# Side-chain changes in a minibinder for a Bacteroidota Fic family protein

The starting design was a 93-residue minibinder with four helices, for which no reliable placement on the target was found. The target was a Fic family protein from Bacteroidota, possibly a single domain of it. All structures and outcomes described here were computed, and binding was never measured.

Target sequence: MVQQELAEPTLYSRVLKIVDEKARSRKEISTALNQLSISGQLNVTINSLLDHGLIEWTIPDVPHSPKQQYRITRKGQGFLDLLK

Starting binder sequence: SSEVIKRLKKPRSEKVLKLFEEIEKILEEIVEEGKNPKAKKVLEKFREFRKKMNEKYEEVKEKGEEELMKKKKEEVGNGLVFFLMEIWDLLEQ

The predicted pose of the binder on its target:
């Protein structure tokens, strides 16, 4: 039998909270997480949130835009409320 | 959808073990409904996740290593959020 906790915030929930305030670039998300550089873990988390439709690009036509940002979707807001 | 949200938001005084049970029950109900063909695979992966986490937790608990225990709790938390995202997708139709 396993005892485990979900009381500590996950990287998923932290990223969702950051972008819930307003759209953010990948670097802005990293800075809000107090990371010196964009980690591989953050990249995996952002990609997973994108794949599940919880966040989206602000510039969908230009994936590699230097101005690209990520914003929370309506689906993502619902999921974030579930985690609170 | 609304009912599923209420089941996932049950009082936080309950242990994480009960959360594992609730997620599995929700997945079993989604499979039983038969409306989403991906649900069976997700349930199978969740059961494997539960088994793997239980085995790793007991191993680390026996060794008494605090740093390894902290890392395992983080691994479990990340996995649970992943499966909650999977359930959220399944319920979106």
């Amino acid at each position: 039998m396993v005892q485990q906790e979900l009381a500590e915030p996950t990287l998923y929930s932290r990223v969702l909270k950051i972008v819930d305030e307003k759209a953010r670039s990948r670097k802005e998300i990293s800075t809000a997480l107090n990371q010196l550089s964009i980690s591989g873990q953050l990249n995996v988390t952002i990609n997973s949130l994108l794949d599940h439709g919880l966040i989206e690009w602000t510039i969908p036509d230009v994936p590699h835009s230097p101005k690209q940002q990520y914003r929370i979707t309506r689906k993502g807001q619902g999921f974030l409320d579930l985690l609170k | 959808s609304s009912e599923v949200i209420k089941r996932l938001k049950k009082p936080r005084s309950e242990k994480v073990l009960k959360l594992f049970e609730e997620i599995e029950k929700i997945l079993e109900e989604i499979v039983e409904e038969g409306k989403n063909p991906k649900a069976k695979k997700v349930l199978e992966k969740f059961r494997e996740f539960r088994k793997k986490m239980n085995e790793k937790y007991e191993e680390v608990k026996e060794k008494g290593e605090e740093e390894l225990m902290k890392k395992k709790k983080e691994e479990v938390g990340n996995g649970l959020v992943f499966f909650l995202m999977e359930i959220w997708d399944l319920l979106e139709q």

Each variant was made from, and compared with, the current lead, initially the starting design. Mutations always refer to the binder.

## The binder's first and last helices

I5E/R12L/L19M/D89E was predicted to bind worse than the start and was dropped. It altered charges in helices 1 and 4 and swapped a hydrophobic side chain in helix 2. Neither design had a dependable pose, so contacts offered no explanation.

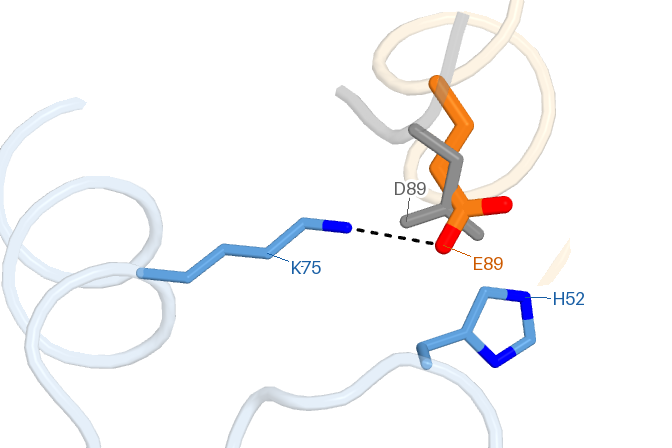
D89E beside target H52 and K75, with the old side chain in gray, the new one in orange and target residues in blue. Here and below, any dashes link polar atoms that lie close in one sampled model; the text follows the consensus of the predictions, so the two can differ.

L8I/V76K also bound worse in the prediction. Moving a branch point in helix 1 and adding a positive charge to helix 4 left the binder's placement unresolved.

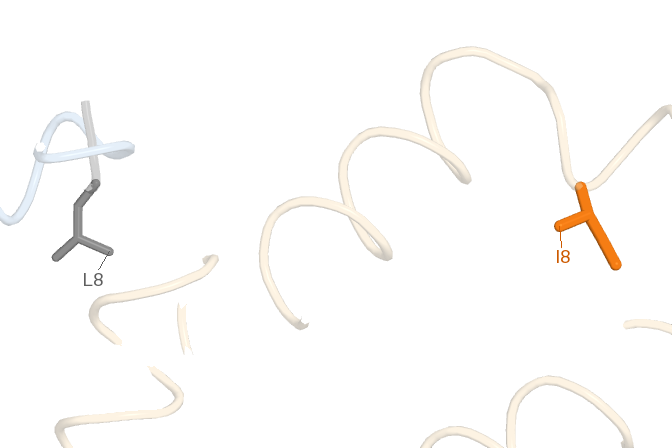
L8I, with the old binder laid onto the new pose and no target residue near enough to draw.

Worse binding was predicted for N54Y/L84W, which put large aromatic rings into helices 3 and 4. Again there was no trustworthy interface to interpret.

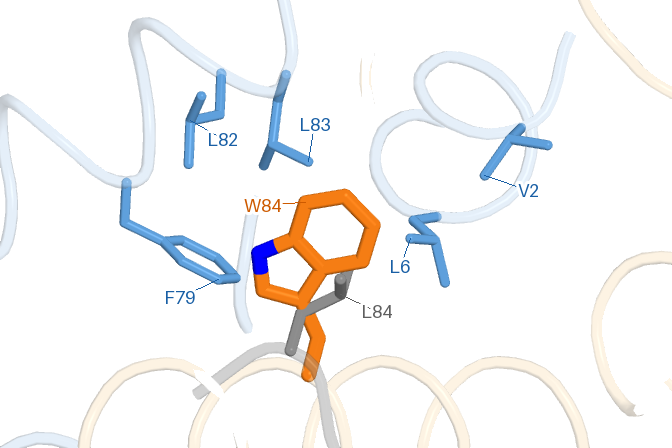
L84W with target V2, L6, F79, L82 and L83.

K73R/V76A/N78A/M85T was likewise predicted to bind worse. All four mutations lay in helix 4, three of them shortening a side chain, and the pose remained uncertain.

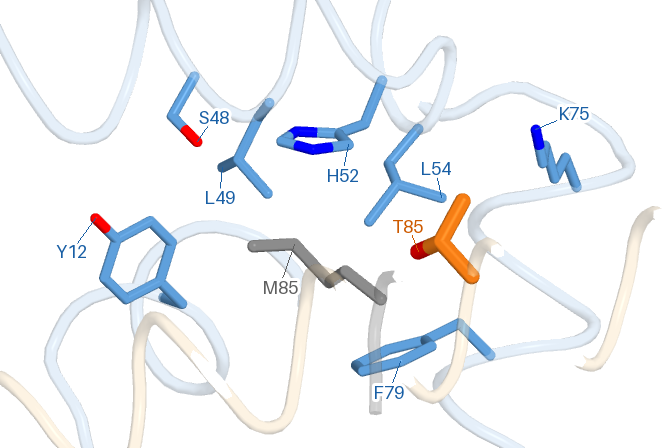
M85T with target Y12, S48, L49, H52, L54, K75 and F79.

R12I/N78Q was predicted to bind far better and became the current lead. A defined interface appeared, in which binder Q78, on helix 4, packed against target L11 and Y12 and hydrogen-bonded to their backbone and to target T45. Glutamine carries the same amide as asparagine one carbon farther out, which plausibly brought these partners within reach. Binder I12, on helix 1, made no consistent contact, although its contribution could not be separated out.

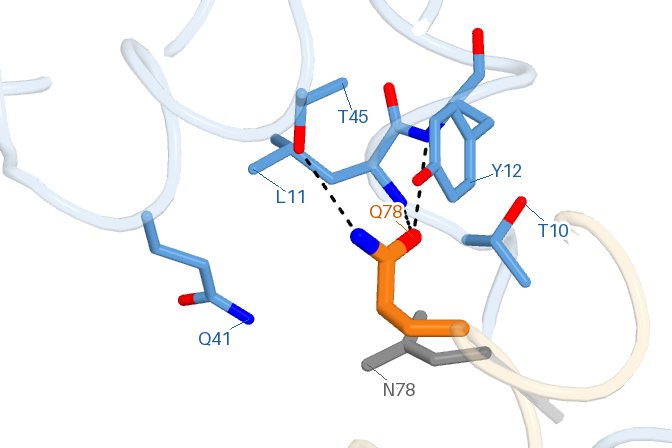
N78Q with target T10, L11, Y12, Q41 and T45.

## Helix 4 and the surface around target Y12

L19K/V81Q/F82W/M85S bound far worse in the model and lost its defined pose. In the lead, binder L19 had touched target V2, and binder F82 had lain against target Y12 and H52. Binder V81 had packed against target T10, Y12, F79 and L83, and binder M85 against target Y12, S48, H52, L54 and F79. Polar replacements at 81 and 85 probably suited this largely hydrophobic surface poorly.

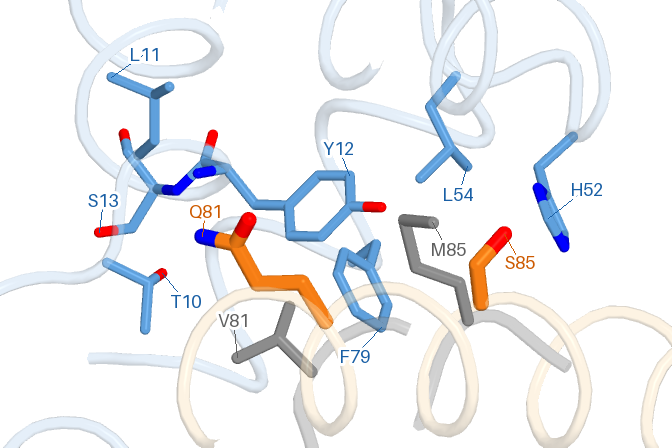
V81Q and M85S, with the variant laid onto the earlier design's pose, near target T10, L11, Y12, S13, H52, L54 and F79.

For L19Y/G77A/M85A/E86Q, too, predicted binding was far worse, with no reliable pose. Binder G77 had only grazed target T10, while binder E86 had hydrogen-bonded to target H52. Alanine at 85 was too short to fill methionine's space, a likely cause, though the other mutations may have contributed.

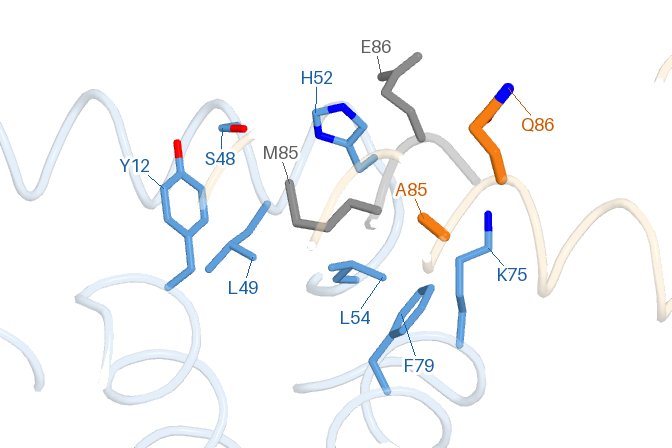
M85A and E86Q with target Y12, S48, L49, H52, L54, K75 and F79.

E74M/V81L was predicted to bind far worse. Binder position 74 had no persistent contact before or after. Leucine at 81 reached target L6 but lost valine's contact with target F79. Binder Q78 also lost its packing on target L11 and its bond to T45, and binder F82 left target Y12. The larger side chain may have nudged helix 4 out of place.

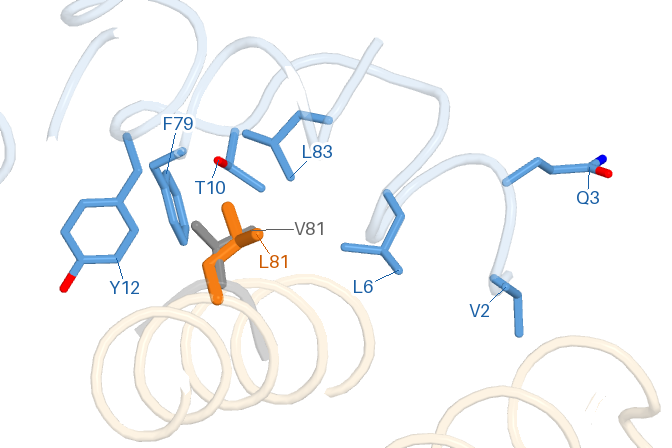
V81L with target V2, Q3, L6, T10, Y12, F79 and L83.

Better binding was predicted for V16A/K45D/F82W/F83Y, which took over as the current lead. The pose shifted, and binder A16, on helix 2, packed against target Q4 and formed a backbone-to-backbone hydrogen bond with it, where valine had merely brushed target E5 and L6. Binder W82 retained the packing on target Y12 and H52 and added a hydrogen bond to target S48, which phenylalanine's ring cannot form. Binder M85 reached target L49, while binder E86 stopped packing on target H52. Positions 45 and 83 stayed clear of the target, and no single mutation could be credited.

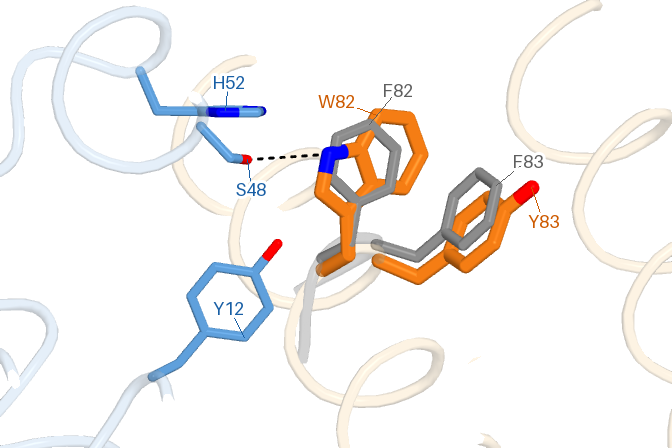
F82W and F83Y with target Y12, S48 and H52.

## The target's N-terminal segment

I12L/A16L/L17Y/Q78V was predicted to bind far worse, and in a different pose. Binder position 12 lost the contact it had by then made with target L82, and positions 16 and 17 lost target Q4 and Q3. Valine at 78 lay against target P9, F79 and L83 instead of L11, Y12 and T45. Its side chain cannot hydrogen-bond, so the change may have removed a polar anchor.

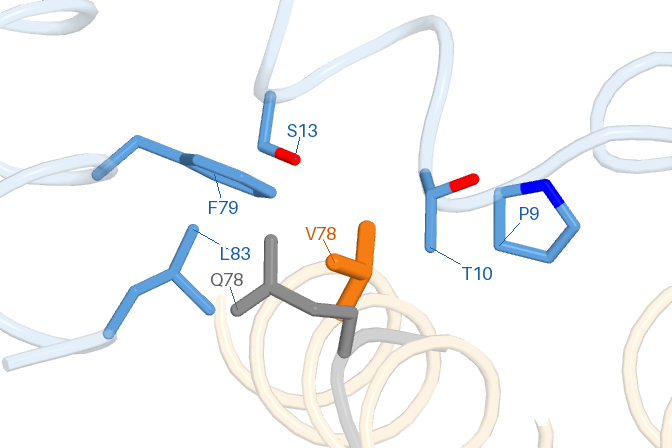
Q78V, with the old binder laid onto the new pose, near target P9, T10, S13, F79 and L83.

L17D/E48K left predicted binding about the same and was not adopted. Binder D17 traded leucine's packing on target Q3 for contact with target M1 and a hydrogen bond to the backbone of V2, while position 48, on helix 3, remained outside the interface. Binder K9 gained a bond to the backbone of target D81, and binder M85 lost target S48 and L49. These exchanges may have cancelled out.

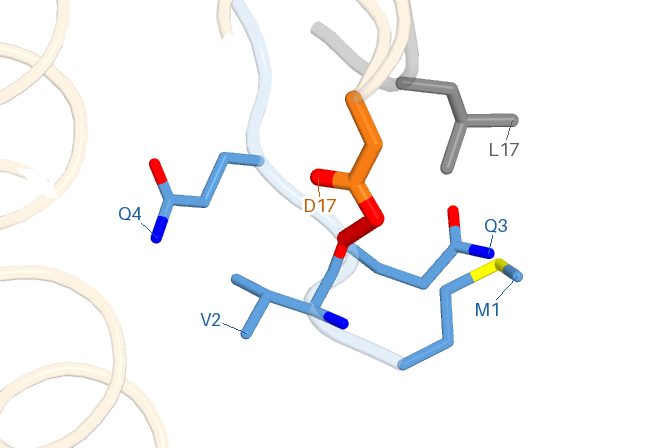
L17D with target M1, V2, Q3 and Q4.

P11A/K15G was predicted to bind better and was carried forward as the current lead. Binder A11 made no lasting contact, and G15, in the loop after helix 1, only skimmed target Q4. Binder K9 gained packing on target L82, but binder W82 lost its bond to target S48, and M85 lost target S48 and L49. The contacts did not clearly explain the gain; removing a rigid proline and adding a flexible glycine perhaps let helix 1 settle.

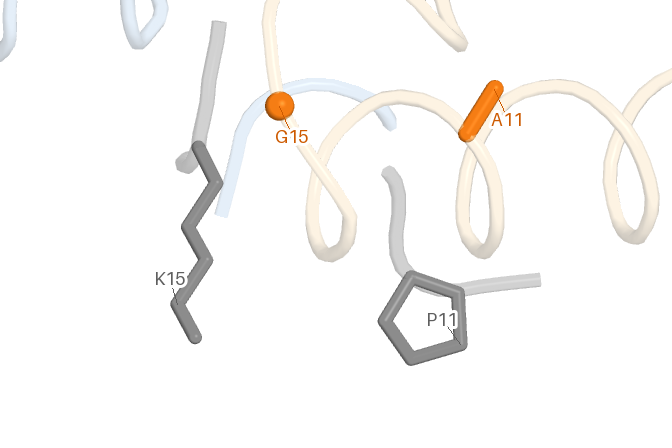
K15G and P11A, with no target residue close enough to be drawn.

## The region around target K75, F79 and L82

I5M/E74W bound worse according to the prediction. Binder M5 packed against target L82, which isoleucine had scarcely reached, and binder W74 made a new contact with target Q41. However, binder Q78 lost its hydrogen bond to the backbone of target Y12, suggesting that extra peripheral packing did not make up for a disturbed center.

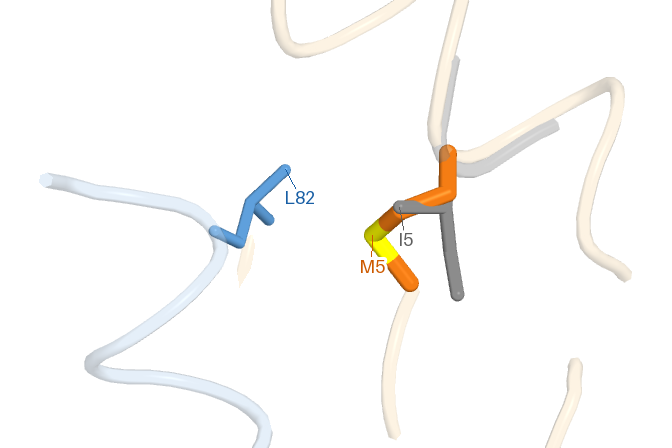
I5M with target L82.

The model also had E74D/D89L binding worse. Binder position 74 still lacked a regular partner, while leucine at 89 packed on target H52 and gave up aspartate's salt bridge with target K75. Binder M85 regained target S48 and L49, but binder A16 lost its bond to target Q4, and binder Q78 lost target L11 and its bond to the Y12 backbone. Removing the charge pair may have loosened the wider interface.

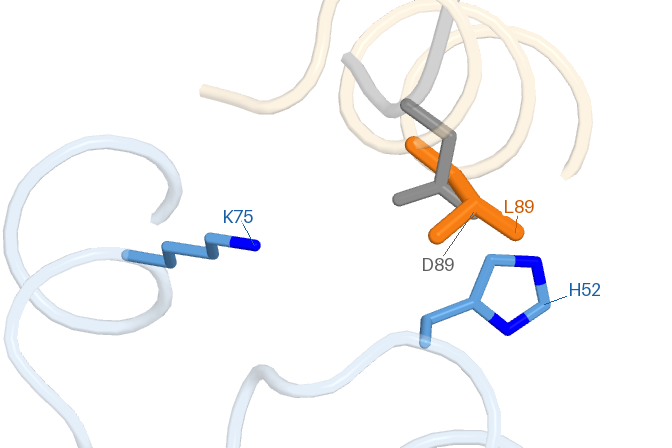
D89L with target H52 and K75.

Far worse binding was predicted for L8M/L84F/M85Q/E86D, which had no dependable pose. Binder L8 had rested on target L82, and binder L84 on target F79. Glutamine at 85 brought an amide to a mostly nonpolar site, and the shorter aspartate at 86 may have fallen short of target H52.

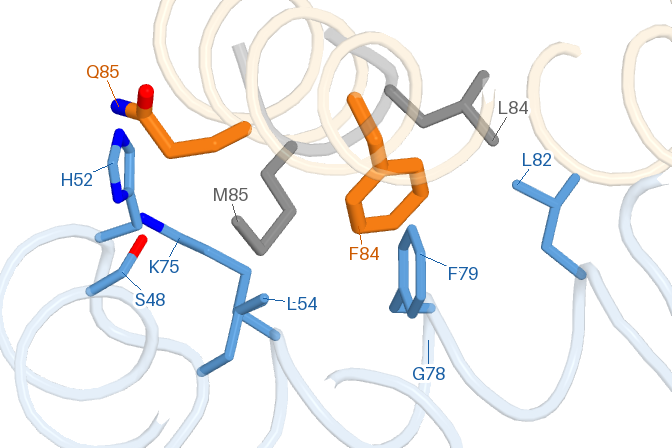
M85Q and L84F with target S48, H52, L54, K75, G78, F79 and L82.

E74D/L84F was predicted to bind far worse, again without a defined placement. E74D had been compatible with a pose when paired with D89L, so the likelier cause was the rigid ring at binder position 84, which may have crowded target F79.

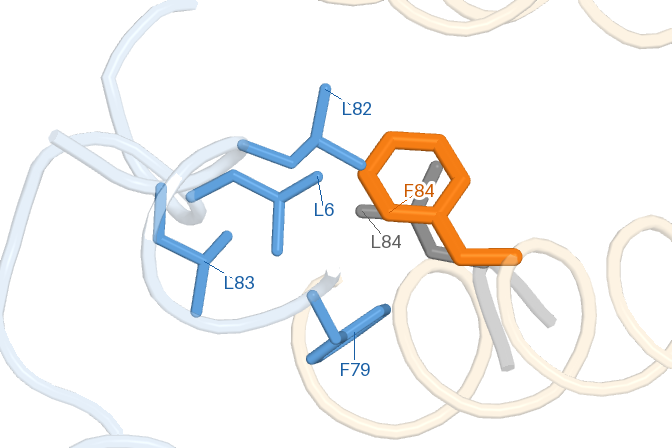
L84F with target L6, F79, L82 and L83.

## The interface as a whole

The best design combined R12I/N78Q, V16A/K45D/F82W/F83Y and P11A/K15G. It was predicted to bind far better than the start, with a confidently modelled interface.

Final binder sequence: SSEVIKRLKKAISEGALKLFEEIEKILEEIVEEGKNPKAKKVLEDFREFRKKMNEKYEEVKEKGEEELMKKKKEEVGQGLVWYLMEIWDLLEQ

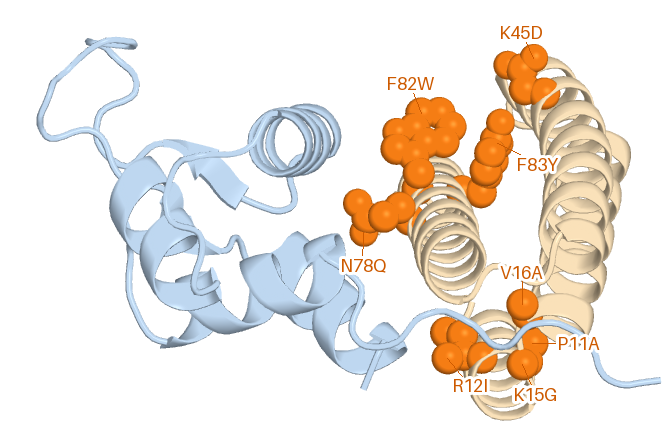
The whole final complex, with the target in pale blue, the binder in pale orange and side chains that differ from the start as orange spheres.

The predictions favored a binder whose helix 4 covered the target's hydrophobic surface around Y12 and F79 with closely fitting side chains: a small valine at 81, an aromatic ring at 82, leucine at 84 and a long, flexible methionine at 85. Binder W88, never varied, packed on target K75, G78, F79 and L82 and hydrogen-bonded to the K75 backbone. Polar groups flanked this core, with glutamine at 78 for target T45 and the L11 and Y12 backbone, glutamate at 86 for target H52, and aspartate at 89 for target K75.

At the margins, binder L8, K9 and I12 gathered around target L82. The target's N-terminal segment was met by binder A16 and Y57 at Q4, L17 at Q3, and L19 and L80 at L6.

Although mutations were always tested in combination, the predictions argued against larger or polar side chains at 81, aromatic rings at 84, short or polar residues at 85, removing the charge at 89, and extra contacts gained at the expense of the hydrogen bonds made by binder Q78.